The target is an antirestriction protein from Burkholderia.

Target sequence: MSQAEALQTDAPIQSSLVIEEHRLRFLPKHFGPSYLRGENLLYAWARRLSPEYSGGHWLFFELDNGGFYAAPANEGELYVCFNENSYEGHMGAEAFGIVVTLYVLCRLSHDDRTGRFTNAYHALRRFAVQHPEQREIFRAID

Starting binder sequence: RKVEPEFLELGLQIARAVIGDEQLARELKELAARFMRAFAAAESDEEAERLVEDAYDDADRLVEEAIERAERQ

Structure prediction before any mutation:
Amino acid sequence: MSQAEALQTDAPIQSSLVIEEHRLRFLPKHFGPSYLRGENLLYAWARRLSPEYSGGHWLFFELDNGGFYAAPANEGELYVCFNENSYEGHMGAEAFGIVVTLYVLCRLSHDDRTGRFTNAYHALRRFAVQHPEQREIFRAID
Amino acid sequence: RKVEPEFLELGLQIARAVIGDEQLARELKELAARFMRAFAAAESDEEAERLVEDAYDDADRLVEEAIERAERQ
């Protein structure tokens, strides 16, 4: 059985924290020429989705399926509220970052003819399916 | 209205350290200065939002041009 066929059986997607030596490469790698807009959209969506978000340091994560996400470094739970889909709930900072990143990728995909952001969206969405907080994540992005 | 005191600061670091393009770094610094002056003078929220969008459109173009320069090397 080929390695490609084994990967099609839903092997767990691995997430890796981007270490300090590689932080500056993360945004250009994943957002290309739009890396400045990408960063600012992350912050804007975080503010839009949580009244408890107050800025701070963000952690960057690479997925072994080619996806990525960013999340606030805060530990603990965040209240998340989005009136557009009537979602209200609580989630950890990593789950919150996944939600924020999905909204950013969706927004960027509208102007992107290369498919880069659509592909990143689906790669991250596949990781979200296996996440312990998948229920809250999928409710927030519904 | 919140002020972005470090507007494009990370972008300047990336231009120098990752892209290695001092022309891009100078252009982004100049763009940031122009944006901050116009943003401070904005007379409405709608004007301020348009200024932000235009600034990021310009920044994206500058970055794309720098990448193209590097690929011609």

Every structure described here, and every gain, loss or lack of change, is a computational estimate rather than a measurement.

## Design 1: I14Y and Y56E

Together, I14Y and Y56E ranked worse than the starting binder, which remained the incumbent, or best design so far. Ile14, in the binder's first helix, had rested against target Leu24, Pro28 and Tyr35, while Tyr56, in its third, met target Asn40. The variant could not be placed reliably, and this design cannot separate the two mutations' effects.

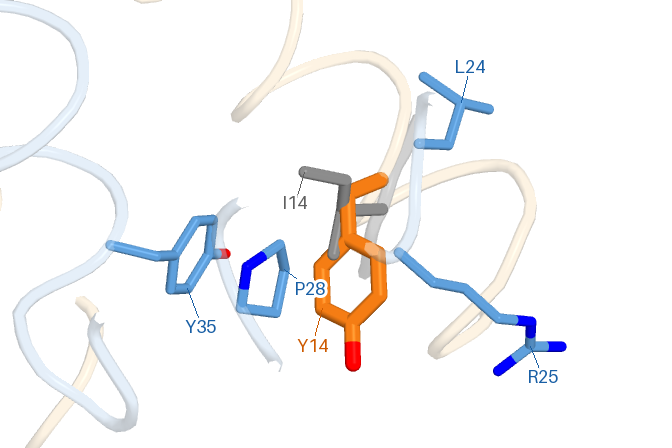
I14Y near target Leu24, Pro28 and Tyr35, with the old side chain gray, the new one orange and target residues blue. These views use one predicted model apiece and draw its polar contacts as dashes; the text follows the consensus of the predictions, so the two can differ.

## Design 2: G11R

G11R made the modelled interaction far weaker. Gly11, in the binder's first helix, had only grazed target Tyr35 and Leu36, and arginine left the binder's placement uncertain. Glycine probably allows a close approach that a long side chain obstructs.

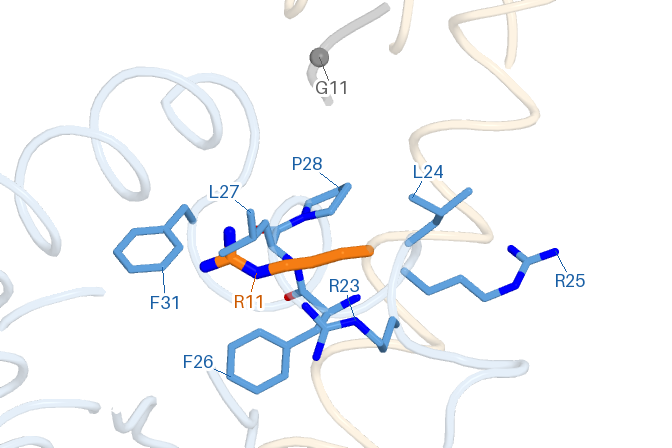
G11R overlaid on the earlier pose, near target Leu24, Leu27 and Pro28.

## Design 3: D60K

Reversing a charge in the third helix with D60K ranked worse. Binder Asp60 had lightly touched target Pro33, Ser34 and Arg37. The lysine variant gave no dependable complex, though repulsion from that arginine is a plausible cause.

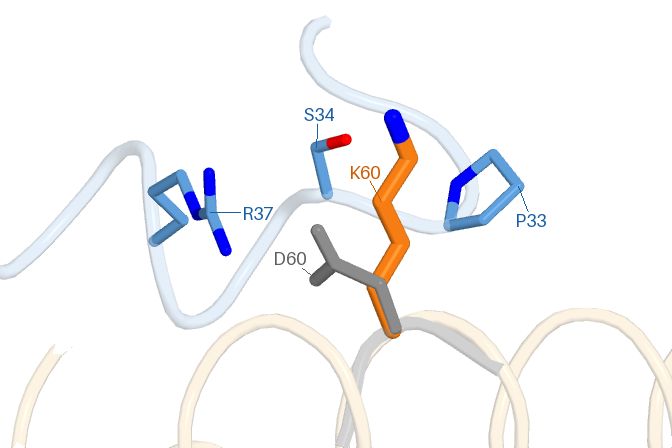
D60K overlaid on the earlier pose, beside target Pro33, Ser34 and Arg37.

## Design 4: Q13T

With Q13T, the modelled interface deteriorated. Gln13 had reached from the binder's first helix to target Leu24, and the variant's position was unresolved. Threonine is shorter and less suited to helices, and either trait could have mattered.

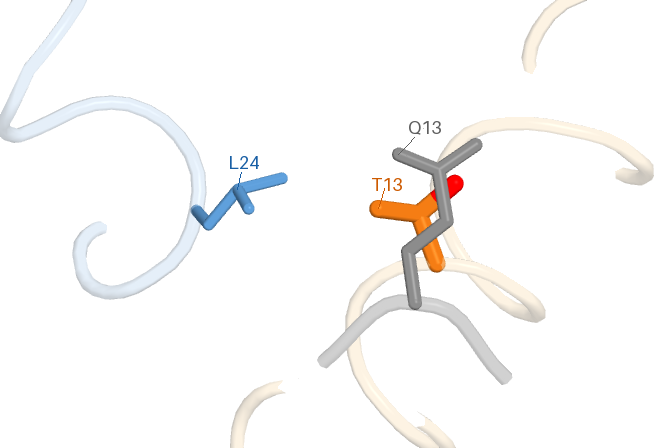
Q13T beside target Leu24.

## Design 5: L8S

L8S ranked better and became the incumbent. Leu8, in the loop before the binder's first helix, had no lasting target contact, whereas serine's hydroxyl can pair with a carboxylate, and Ser8 hydrogen-bonded to target Glu39. Elsewhere, binder Glu53 gained a salt bridge to target Arg37, and binder Asp60 a hydrogen bond to target Ser34.

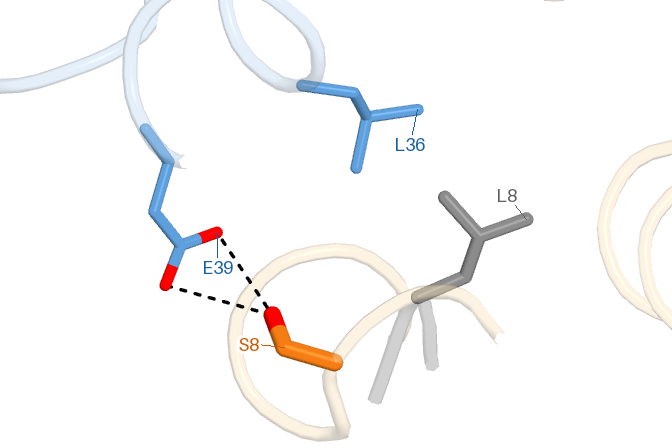
L8S near target Leu36 and Glu39.

## Design 6: I14L

The modelled interaction became far weaker with I14L. In the incumbent, Ile14 nestled among target Leu24, Leu27, Pro28 and Tyr35; with leucine, no convincing arrangement emerged. The two side chains share size and greasiness, which suggests that shape matters here.

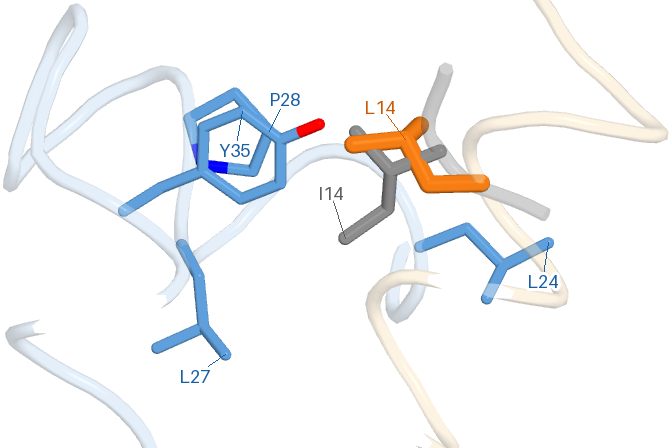
I14L among target Leu24, Leu27, Pro28 and Tyr35.

## Design 7: L10F

L10F improved the modelled interface and was kept alongside L8S. In the binder's first helix, Leu10 had touched only target Leu27. Phenylalanine held that contact and also reached target Arg23, Leu24 and Phe60, so its broad ring probably covered surface that leucine left exposed.

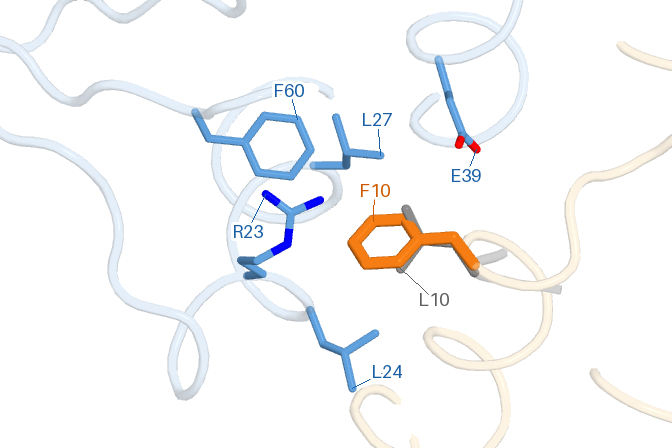
L10F with target Arg23, Leu24, Leu27 and Phe60.

## Design 8: I14Q

I14Q ranked far below the incumbent. Glutamine offered a polar amide where binder Ile14 had met target Leu24, Leu27, Pro28 and Tyr35, and the complex became uncertain. It probably matched neither the shape nor the chemistry of this largely nonpolar patch.

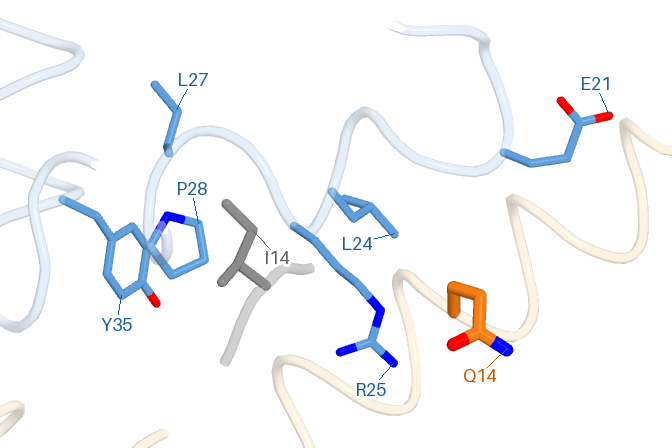
I14Q overlaid on the earlier pose, near target Leu24, Leu27, Pro28 and Tyr35.

## Design 9: D60Q

After D60Q, the modelled interface deteriorated sharply. The incumbent's Asp60 lay against target Ser34, hydrogen-bonded to it and formed a salt bridge with target Arg37. The variant had no trustworthy placement, plausibly because glutamine is longer and lacks the charge for that bridge.

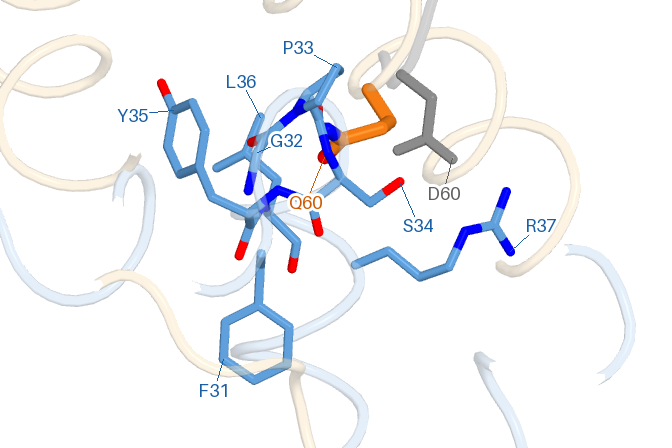
D60Q overlaid on the earlier pose, near target Pro33, Ser34 and Arg37.

## Design 10: D60S

D60S ranked far worse. Serine can form hydrogen bonds, but it cannot replace the salt bridge from binder Asp60 to target Arg37, and the binder found no clear position. A small polar side chain was apparently not enough.

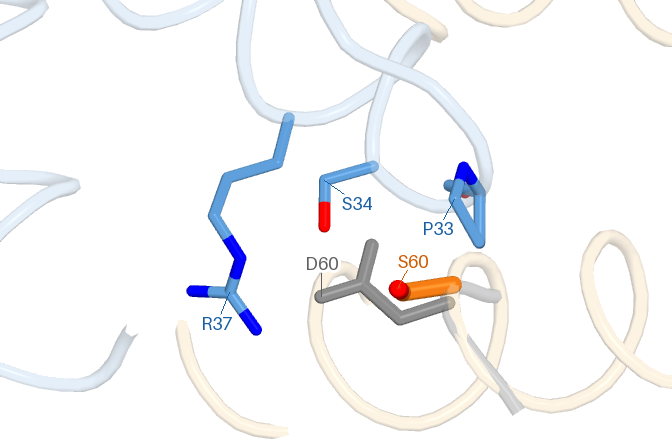
D60S overlaid on the earlier pose, beside target Pro33, Ser34 and Arg37.

## Design 11: A17E

A17E made the modelled interaction far stronger and joined the incumbent. Ala17, in the binder's first helix, had only brushed target Leu24, while glutamate settled against it. Binder Gln13 also gained contact with that leucine, and binder Phe7 with target Leu36. No new salt bridge appeared, so the benefit may have come from longer reach and snugger seating.

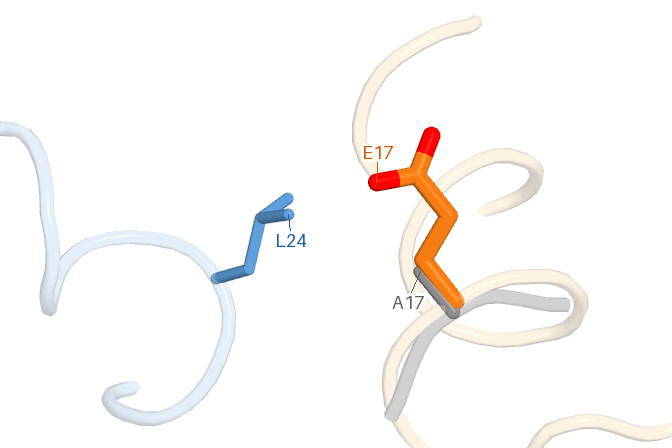
A17E beside target Leu24.

## Design 12: I14Y

On its own, I14Y ranked far worse than the incumbent. The fit of binder Ile14 against target Leu24, Leu27, Pro28 and Tyr35 gave way to an unreliable complex. Tyrosine's bulky ring probably could not occupy a space suited to compact, branched isoleucine.

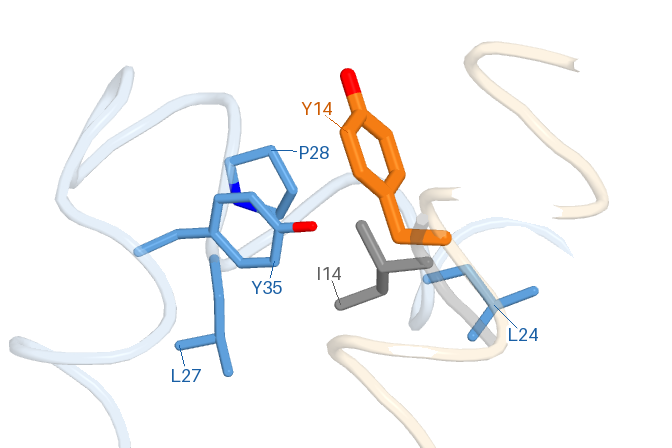
I14Y among target Leu24, Leu27, Pro28 and Tyr35.

## Design 13: A59L

A59L greatly weakened the modelled interaction. In the binder's third helix, leucine pressed against target Leu36, which alanine had scarcely reached. However, binder Phe7 and Tyr56 lost contact with that residue, and binder Asp60 lost its hydrogen bond to target Ser34.

Binder Val3 now touched target Ala44, and binder Glu6 gained a backbone hydrogen bond to target Asn40 and a salt bridge to target Arg47. The added bulk may have shifted the binder, trading valuable contacts for poorer ones.

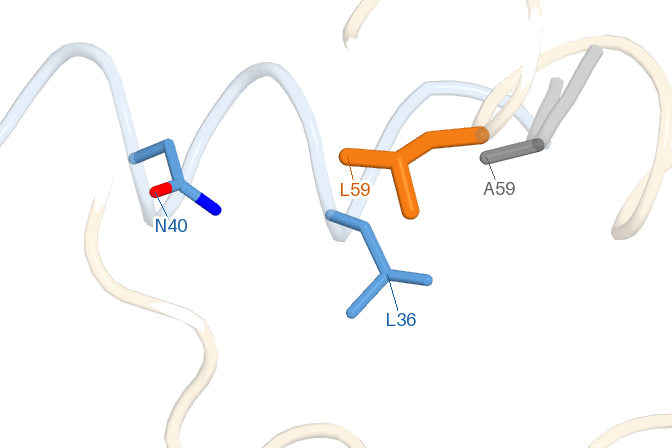
A59L near target Leu36 and Asn40.

## Design 14: D60P

With D60P, the modelled interface deteriorated badly. Proline touched target Pro33 and Ser34 but lacked aspartate's hydrogen bond and salt bridge. Binder Glu53 also lost its bridge to target Arg37, and binder Phe7 left target Leu36.

New contacts from binder Glu6 to target Tyr43 and Arg47, and from binder Ala59 to target Leu36, did not compensate. Every substitution tried here removed the negative charge, the likely common problem, and proline may also have strained the helix.

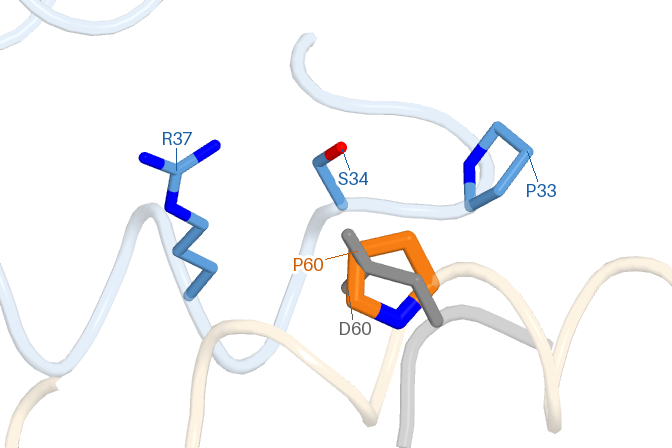
D60P beside target Pro33, Ser34 and Arg37.

## Design 15: A25V and E64A

The pair A25V and E64A ranked better, and both were carried forward. Position 25, in the binder's second helix, had no stable target contact before or after. Position 64, in the third, lay against target Pro33 in both forms. The contacts do not explain the gain, and neither mutation can be credited alone.

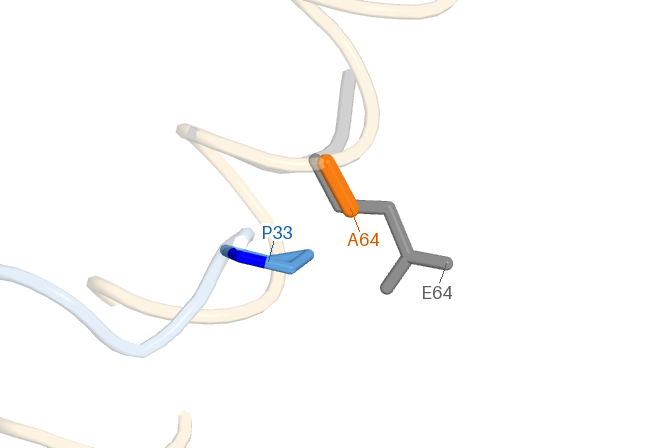
E64A beside target Pro33.

## Design 16: E6P

E6P strengthened the modelled interaction, giving a new incumbent. Neither residue at this binder loop position steadily touched the target. Elsewhere, binder Tyr56 gained a hydrogen bond to target Asn40, while binder Glu4 lost a salt bridge to target Arg47. Proline may have helped indirectly by stiffening the loop.

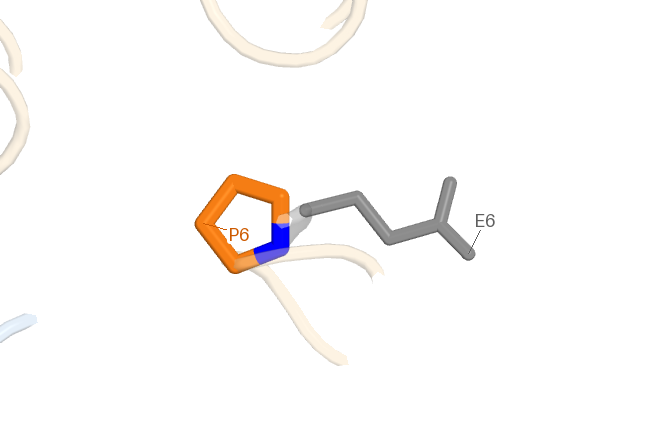
E6P, with no target residue close enough to draw.

## Design 17: F7Y and I14K

Combining F7Y and I14K ranked far worse, so the incumbent stood. In the binder's loop, Tyr7 kept phenylalanine's contact with target Leu36. Binder Lys14 retained isoleucine's partners and added a salt bridge to target Glu39. Binder Val18 gained contact with target Arg25, while binder Phe10 lost target Arg23. Placing a charge in a nonpolar patch may have cost more than the bridge returned, but neither mutation was tested alone.

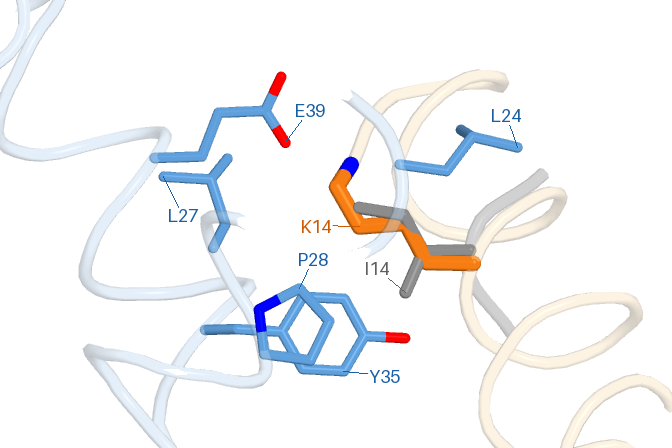
I14K with target Leu24, Leu27, Pro28, Tyr35 and Glu39.

## What this target wants from a binder

Design 16 was the best overall and ranked far better than the start, carrying E6P, L8S, L10F, A17E, A25V and E64A.

Final binder sequence: RKVEPPFSEFGLQIAREVIGDEQLVRELKELAARFMRAFAAAESDEEAERLVEDAYDDADRLVAEAIERAERQ

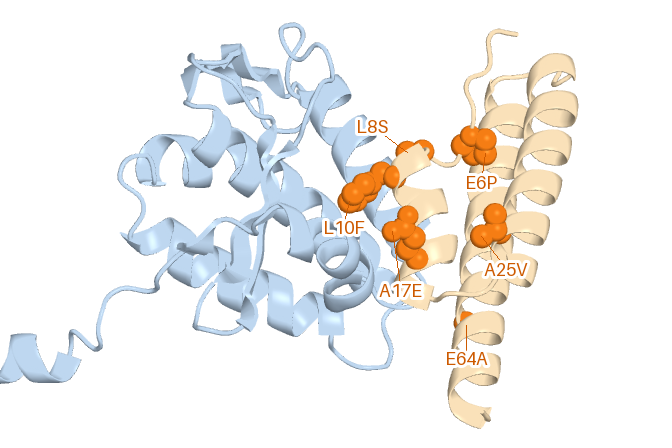
The final complex, with the target pale blue, the binder pale orange and side chains that differ from the start as orange spheres.

The predictions favor a first helix fitted closely to target Leu24, Leu27, Pro28 and Tyr35. On the binder, that means an aromatic ring at position 10, glycine at 11, isoleucine at 14, and the reach of Gln13 and Glu17. In the preceding loop, they favor proline at 6 and a small hydrogen-bond donor at 8, facing target Glu39, with binder Phe7 against target Leu36.

Along the third helix, the preferred chemistry is more polar. Binder Glu53, Asp57 and Asp60 paired with target Arg37, with Asp60 also hydrogen-bonding to target Ser34, and binder Tyr56 met target Leu36 and Asn40. Further along, the binder's nonpolar Val63, Ala64 and Ile67 covered target Pro33.

The predictions disfavor bulk at binder positions 11 and 59, loss of the negative charge at 60, and replacing Ile14, even with a side chain as similar as leucine.